The target is a putative bacterial phosphatase of the PAP2 superfamily, subgroup 5.

Target sequence: MFRLPHCAALFALLITLFRPAPAMSISSEIVGHAVMTAIPVSAIAVAYFRHDVEGEKQWLRNTIANQTLTSIARLGFNETSLGRRPTGNGYGFPSGHVAFAASGAAFYSERYGWMYGVPAWLATAYVANNRVQNHDHHWRDVIASMALSYGVGKLFVTPENASYVAPVIGPDWLGLRWERSF

Starting minibinder sequence: RIRKKMMKIVIKIIKIIIQMQIVEILLKVARNLENRVKKQLKKSSPSGKSIPKKIIKILKKIKKILKKKEKLLKIKHFKFKIEAFEFLIEIR

In silico complex, binder last:
Amino acid sequence: MFRLPHCAALFALLITLFRPAPAMSISSEIVGHAVMTAIPVSAIAVAYFRHDVEGEKQWLRNTIANQTLTSIARLGFNETSLGRRPTGNGYGFPSGHVAFAASGAAFYSERYGWMYGVPAWLATAYVANNRVQNHDHHWRDVIASMALSYGVGKLFVTPENASYVAPVIGPDWLGLRWERSF
Amino acid sequence: RIRKKMMKIVIKIIKIIIQMQIVEILLKVARNLENRVKKQLKKSSPSGKSIPKKIIKILKKIKKILKKKEKLLKIKHFKFKIEAFEFLIEIR
Repeated sequence: MFRLPHCAALFALLITLFRPAPAMSISSEIVGHAVMTAIPVSAIAVAYFRHDVEGEKQWLRNTIANQTLTSIARLGFNETSLGRRPTGNGYGFPSGHVAFAASGAAFYSERYGWMYGVPAWLATAYVANNRVQNHDHHWRDVIASMALSYGVGKLFVTPENASYVAPVIGPDWLGLRWERSF
Repeated sequence: RIRKKMMKIVIKIIKIIIQMQIVEILLKVARNLENRVKKQLKKSSPSGKSIPKKIIKILKKIKKILKKKEKLLKIKHFKFKIEAFEFLIEIR
């Protein structure tokens, strides 16, 4: 049985996240930073309150791998035209802010399914647009960050019910077993 | 308990990221204020330029302090990532 208040709360959050930014760029920056942080922080909070200890570990692995790969890529591309922001500043490719947000979205979609993933990726898209509209990044920077984060999520995060289907090797046979999480 | 240690590392990383975001926003605020004062300076008569120039000097000093803080936070962020990596190897 679904609950209307939970859907309404999620919907209200999404509406807030996609509202047009105020005319002042500083207000837009604050909203973008808040949304960027809320996605991965809420993801680890959800894992914590679900008592998903394996999910907490995967969140940390996913986040560290994501942030490390993003940092390496930013250093490697800084001397190229890809590393130039709209302002002319360096370290523009890929976006660290969008990569952090997308790491949370990838964790949601891979660990808990697309019921959580769709809102999280929509919020990530908002962050990406916010960074571009504030002239902090090009679209190429933010799209690359989202793609990188999706791929890292695939490598480090497994579904909560990943043990539903697992290879079992006996002395003379190979089979599959399943189990269900609550 | 391993879960408690993991959560302490997670909280450290989240806190440092939030601190870095606050410094970034403050730098942008300082830049925006400096730009507004520079526009006032260009429009001011010669006798009215003293106060805008003092404000610009103060804003530049604040930006230097914030940039120094930003560098320190980046180093701390790197340190906490290494701590997290070492922890993840330990619990394999």

All structures and changes in binding described here were predicted by computation, and none was checked by measurement.

## Variant 1

Ile13Phe and Gln40Glu, both in the binder's first helix, left predicted affinity about the same as in the starting design, which remained the parent sequence. Ile13 had only grazed target Leu60 and Ile64, whereas the larger phenylalanine rested against target Thr63 and Phe100. However, binder Ile14 and Ile18 lost their contacts with target Trp59 and Thr37, which may have offset the gain. Position 40 made no lasting contact with either side chain.

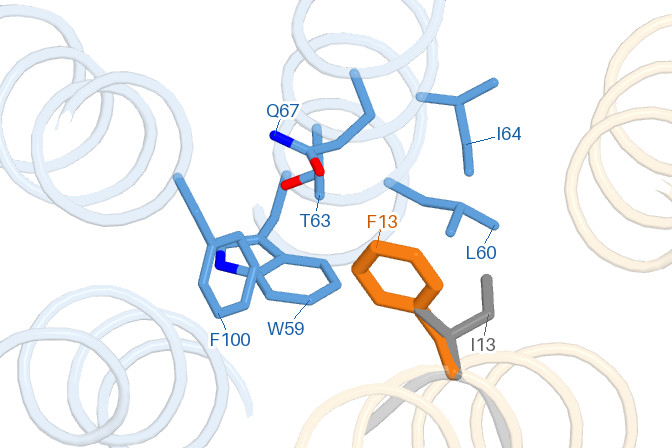
Ile13Phe near target Trp59, Leu60, Thr63, Ile64 and Phe100, with the old side chain gray, the new one orange and target residues blue. Throughout, dashed lines are the polar contacts of just the one model drawn; the text follows the consensus of the predictions, so the two can differ.

## Variant 2

With Arg3Lys and Lys28Phe, the binder was predicted to bind worse, and both were discarded. Arg3, near the start of the first helix, had formed a salt bridge with target Glu56, hydrogen-bonded to the Tyr48 backbone and leaned on Tyr48 and Val53. Lysine kept the bridge but lost the backbone bond and Val53. Farther along the helix, Phe28 exchanged salt bridges to target Glu29 and Asp136 for packing against Met24, Ser25, Ile26 and Glu29. That acidic patch plausibly prefers a positive charge, although either mutation could have been responsible.

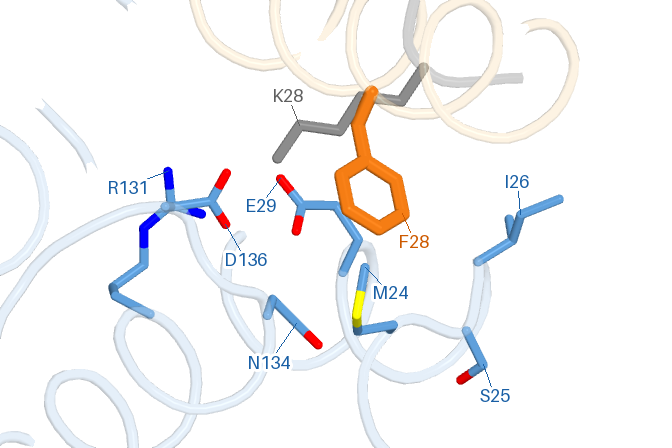
Lys28Phe beside target Met24, Ser25, Ile26, Glu29, Arg131 and Asp136.

## Variant 3

Predicted affinity fell with Met7Leu, Ile18Phe and Asn32Val, so the parent sequence stayed. The flexible Met7 had reached target Ile44, Tyr48 and Glu56, but the shorter, branched leucine reached only Tyr48. Phe18 gave up the contact isoleucine had made with target Thr37, and position 32 still just brushed target Ile26. The loss of first-helix packing suggests that shape mattered here as well as hydrophobicity.

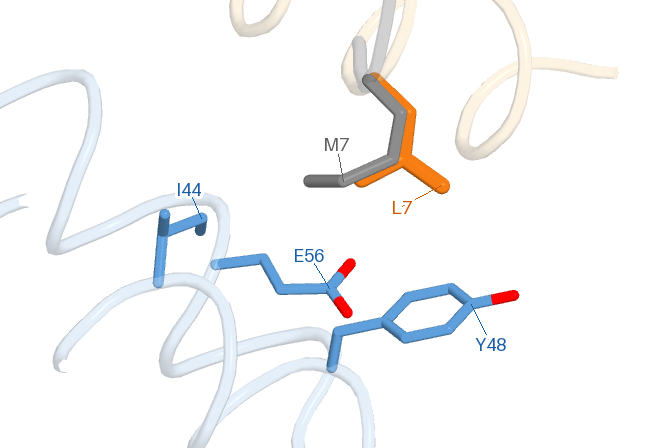
Met7Leu with target Ile44, Tyr48 and Glu56.

## Variant 4

The variant carrying Ile14Leu, Arg36Tyr and Leu88His was predicted to bind far worse and was dropped. Its position on the target could not be modelled reliably, so its contacts are unknown. In the parent sequence, Ile14 sat against target Val41 and Trp59, and Leu88, in the second helix, against target Leu60 and Arg61. Binder Arg36 made no regular contact. Reshaping one hydrophobic contact while making another polar may have been too disruptive.

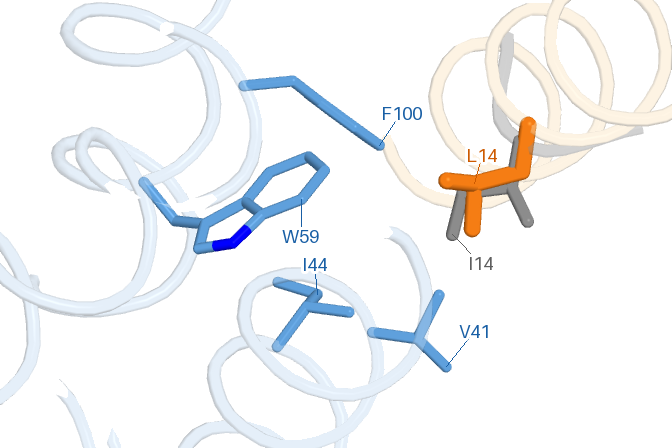
Ile14Leu among target Val41, Ile44, Trp59 and Phe100.

## Variant 5

Gln40Glu and Pro52Tyr made no appreciable difference to predicted affinity and were not kept. Neither position, one in each binder helix, engaged the target before or after, which probably explains why a new charge and a new ring were tolerated.

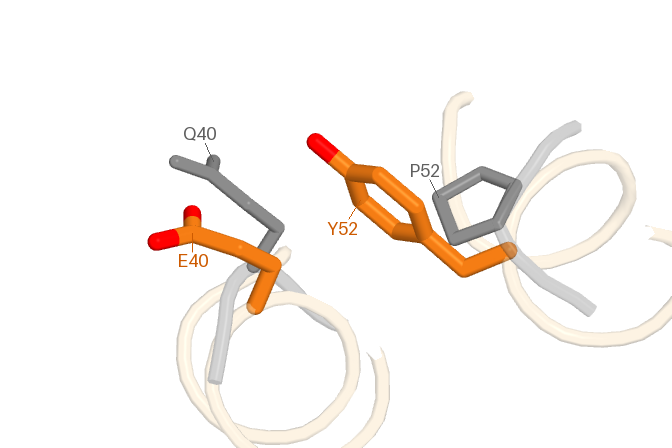
Gln40Glu and Pro52Tyr, with no target residue near enough to draw.

## Variant 6

Combining Ile13Phe, Pro52Tyr and Ile55Leu gave a binder predicted to bind about as well as the parent sequence, which was retained. Phe13 again reached target Thr63 and Phe100, and binder Leu88 added target Ile64, while positions 52 and 55 stayed out of the interface. This time Ile14 and Ile18 kept their partners, so the contacts do not explain why the extra packing brought nothing.

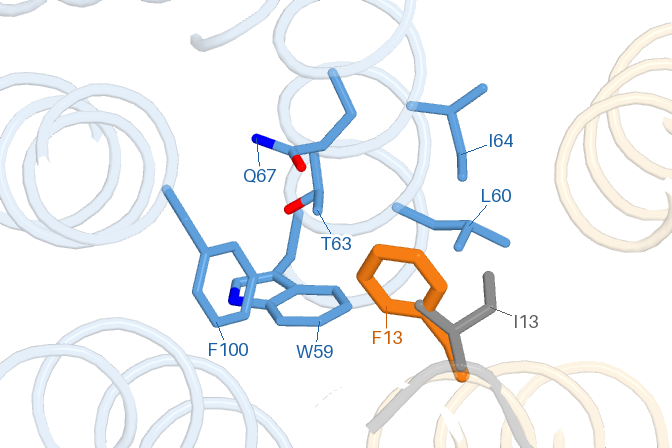
Ile13Phe with target Trp59, Leu60, Thr63, Ile64 and Phe100.

## Variant 7

Predicted affinity was far lower with Glu24Ile, Ala84Val and Arg92Leu, and none was carried forward. No trustworthy model of the complex emerged. Binder Glu24 had made a hydrogen bond to target His97 and a salt bridge to Arg131, neither of which an isoleucine side chain can form. Ala84 had lain against target Ile64, where valine might be crowded, and the terminal Arg92 had only skimmed target Arg61. The individual contributions could not be separated.

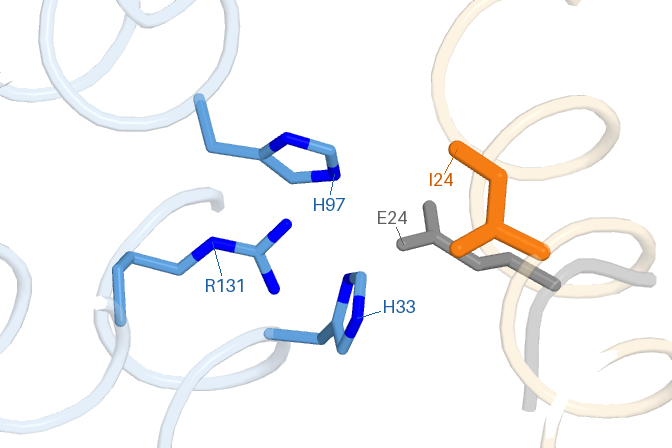
Glu24Ile beside target His33, His97 and Arg131.

## Variant 8

Leu88Val and Ile91Trp, near the end of the second helix, lowered predicted affinity sharply and were set aside. Val88 still met target Leu60 and Arg61, and Trp91 still met target Lys57. The losses appeared in the first helix, where Met7 left target Glu56 and Ile14 left target Trp59. The altered bulk may have shifted how the helices sat, but the contacts hardly account for so large a fall.

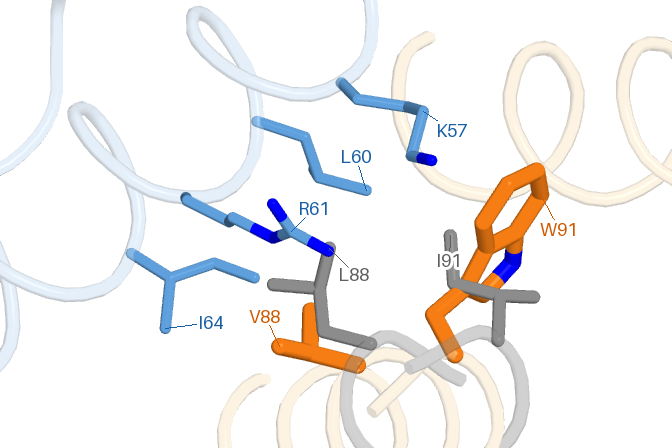
Leu88Val and Ile91Trp with target Lys57, Leu60, Arg61 and Ile64.

## Variant 9

A binder with Arg3Ser, Ile13Asp and His77Tyr was predicted to bind worse, leaving the parent sequence in place. Serine lost all of Arg3's contacts with target Tyr48, Val53 and Glu56, presumably being too short to reach. Asp13 brought a charge to the edge of target Trp59, Thr63 and Ile64, a largely nonpolar surface with little to compensate it. Position 77 stayed in marginal contact with target Gln67.

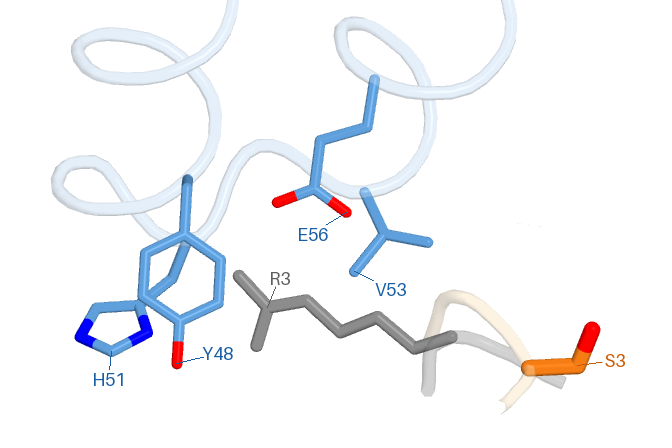
Arg3Ser near target Tyr48, His51, Val53 and Glu56.

## Variant 10

With Gln21Ser and Lys81Leu, predicted affinity rose, and this variant became the parent sequence. In the first helix, Gln21 had touched target His33 and Met36 and hydrogen-bonded to Thr37; the smaller serine bonded to His33 instead. In the second, Lys81 had hydrogen-bonded to target Ser71, whereas leucine lay against Ile64 and Gln67.

Binder Met6 and Val10 also gained target Leu60, although Phe87 left it, Met7 left target Tyr48, and Arg3 lost its backbone bond. A compact polar residue and an added nonpolar contact may have seated the helices better, but neither mutation was tested alone.

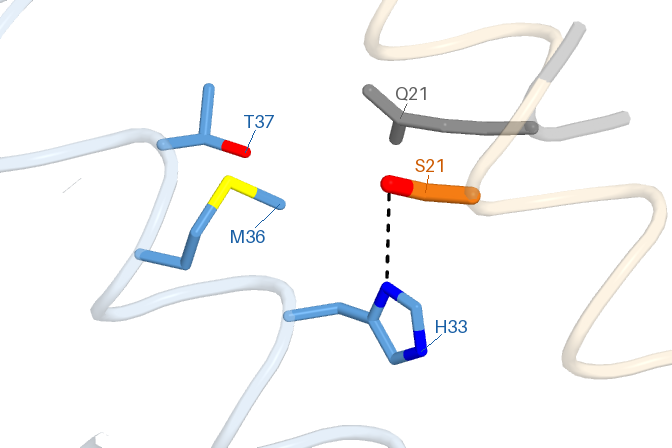
Gln21Ser with target His33, Met36 and Thr37.

## Variant 11

Arg3Ala, Lys74Met and Phe85Lys gave lower predicted affinity than the new parent sequence and were rejected. Alanine lost the salt bridge to target Glu56 and the packing with Tyr48 and Val53. Met74 removed a positive charge near target Arg74 and touched target Tyr91, while position 85 remained at the fringe of target Ile64. Any benefit from easing the repulsion was apparently outweighed, most plausibly by the loss of Arg3.

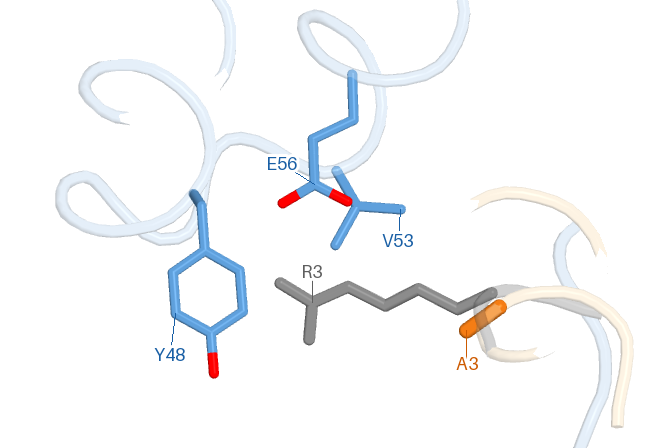
Arg3Ala with target Tyr48, Val53 and Glu56.

## Variant 12

Ile9Lys, Ile14Trp and Glu24Ala together were predicted to bind worse and were not adopted. Lys9 kept the contact with target Leu60. The bulky Trp14 kept target Val41 but traded Trp59 for Ile44, and binder Met6, Val10 and Ile18 each lost a partner, hinting at crowding along the first helix. Ala24 lost the bonds to target His97 and Arg131 and scarcely reached His33, offering a second possible cause.

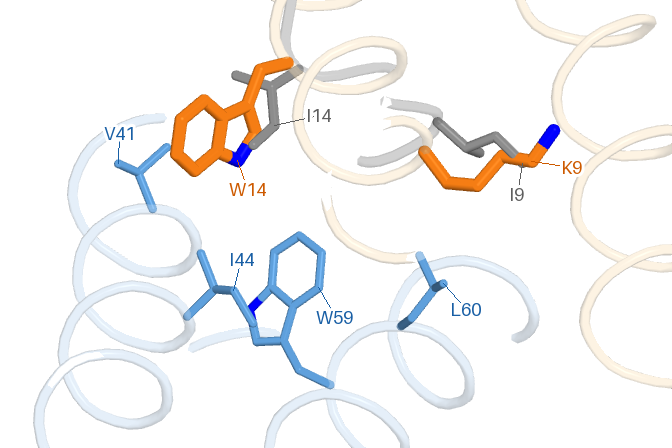
Ile14Trp and Ile9Lys with target Val41, Ile44, Trp59 and Leu60.

## Variant 13

Predicted affinity held steady with Arg3His, Ile17Val and Glu24Gln, so the parent sequence was unchanged. His3 retained target Tyr48 and replaced the salt bridge to Glu56 with a hydrogen bond. Val17 preserved the packing with target Met36 and Phe100. Gln24 lost the bridge to target Arg131 but still touched His33 and bonded to His97. At positions 3 and 24, a well-placed hydrogen bond therefore seemed able to stand in for a charge pair.

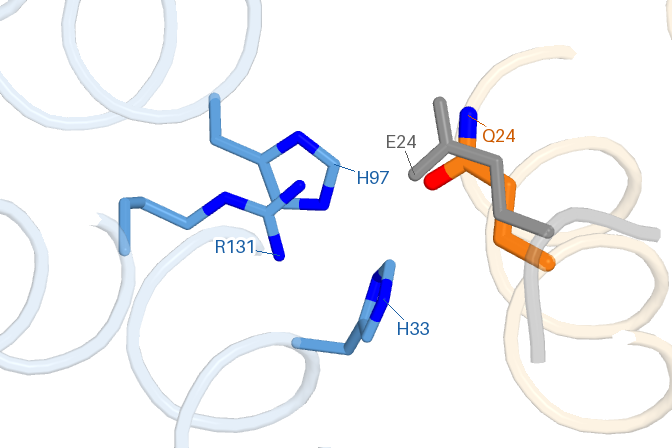
Glu24Gln with target His33, His97 and Arg131.

## Variant 14

The combination of Ile9Ala, Lys15Leu and Ile91Leu was predicted to bind much like the parent sequence and was not kept. Even alanine at position 9 reached target Leu60, suggesting that this contact needed little side chain. Position 15 stayed clear of the target, and position 91 lost only a faint contact with target Arg61.

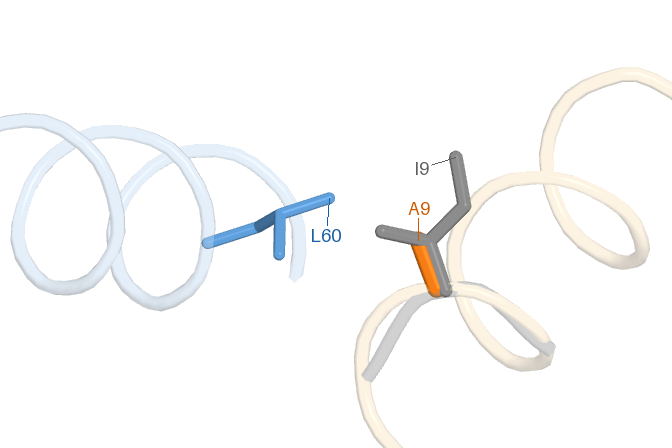
Ile9Ala beside target Leu60.

## Variant 15

Ile2Glu and Ile13Phe left predicted affinity essentially level, and the parent sequence stood. Glu2 came loosely alongside target Lys57, where isoleucine had made no contact. Phe13 spread over target Thr63, Gln67 and Phe100, and binder Phe80 and Phe87 gained contacts, but Val10, Ile14 and Ile18 each lost one. The ring seemed to redistribute packing without improving it.

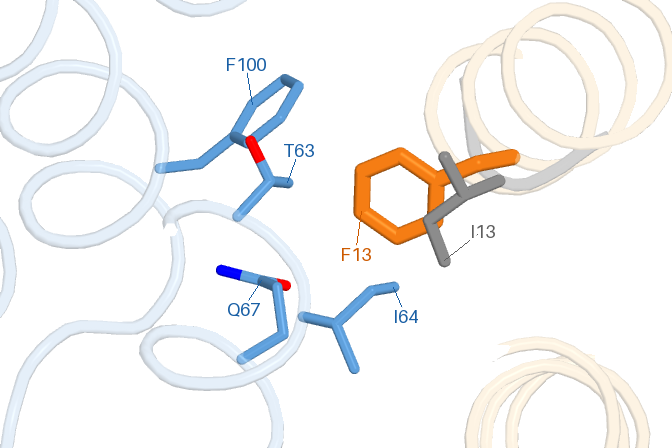
Ile13Phe with target Thr63, Ile64, Gln67 and Phe100.

## Variant 16

Predicted affinity fell steeply with Arg3Leu and Lys15Asn, and both were dropped. Leucine lost target Tyr48 and Val53 and merely brushed Glu56, with which it cannot bond. Position 15 had no target partner either way, making position 3 the likelier cause. The contacts do not explain why this fall exceeded those of the serine and alanine variants.

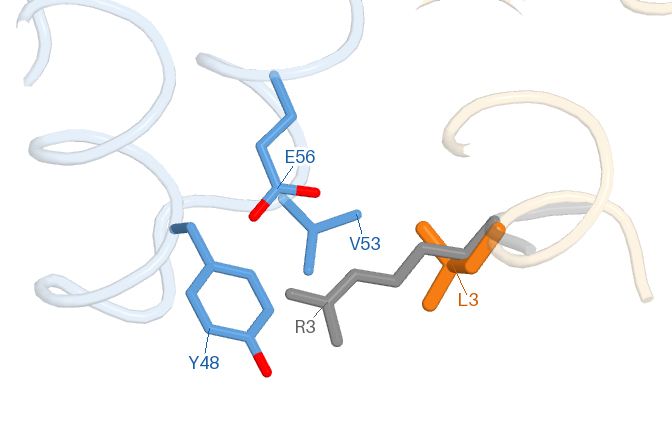
Arg3Leu with target Tyr48, Val53 and Glu56.

## Variant 17

With Arg3Ile, Ile9Leu and Glu24Ile, the binder was predicted to bind worse, so the parent sequence was retained. Ile3 lost its hold on the target, while Leu9 maintained the contact with target Leu60. Ile24 still lay against target His33 but bonded to neither His97 nor Arg131. Unlike variant 13, this one offered no polar substitute at position 3 or 24, which may explain the difference.

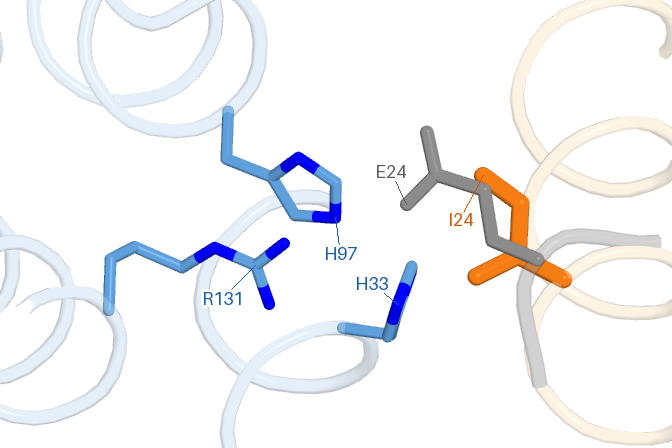
Glu24Ile with target His33, His97 and Arg131.

## Variant 18

Ile9Tyr, Val37Gly and Phe85Ile gave higher predicted affinity, and all were carried forward. Tyr9 rested on target Leu60, as every residue tried there had, and position 37 remained away from the target. Phe85 had only grazed target Ile64, whereas Ile85 settled against Thr68. Binder Lys74 no longer sat near target Arg74, although Met6 and His77 lost some packing. The new second-helix contact and the relieved repulsion are plausible contributors, but no mutation was isolated.

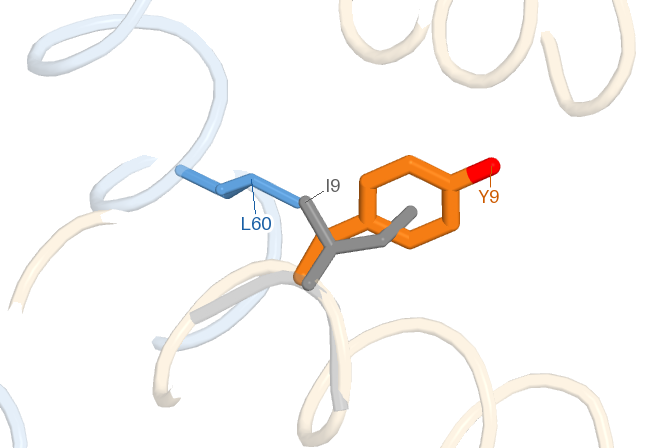
Ile9Tyr beside target Leu60.

## The resulting design

Variant 18 was the best design overall, with a confidently modelled interface and a predicted affinity far higher than at the start. It carried Ile9Tyr, Gln21Ser, Val37Gly, Lys81Leu and Phe85Ile.

Final sequence: RIRKKMMKYVIKIIKIIIQMSIVEILLKVARNLENRGKKQLKKSSPSGKSIPKKIIKILKKIKKILKKKEKLLKIKHFKFLIEAIEFLIEIR

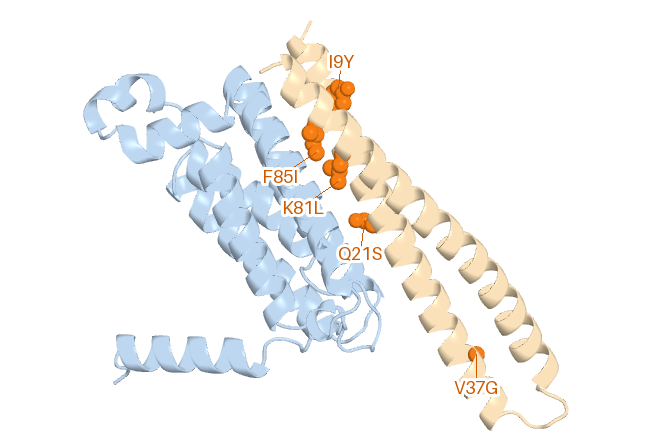
The final complex, with the target pale blue, the binder pale orange and the side chains that differ from the start shown as orange spheres.

## What the target wants

The predictions favor a first helix with a hydrophobic middle and polar contacts on either side. Binder position 3 suited arginine or histidine facing target Glu56 and Tyr48. Position 24 suited glutamate or glutamine bonding to target His97, and Lys28 paired with target Glu29 and Asp136. Between them, Met7, Val10, Ile14, Ile17 and Ile18 covered a surface including target Met36, Thr37, Val41, Ile44, Trp59 and Phe100, while a small serine at 21 bonded to target His33.

On the second helix, the predictions favor aliphatic side chains, with Leu81, Ala84, Ile85 and Leu88 covering the target's stretch from Leu60 to Thr68. Binder positions 9, 40 and 52 appeared tolerant, and phenylalanine at 13 brought no net gain.

The predictions argue against very small or aliphatic residues at 3, nonpolar residues at 24, giving up the charge at 28, and reshaping 7, 14, 18 or 88. Because mutations were always combined, these preferences are inferences, best supported at positions 3 and 24.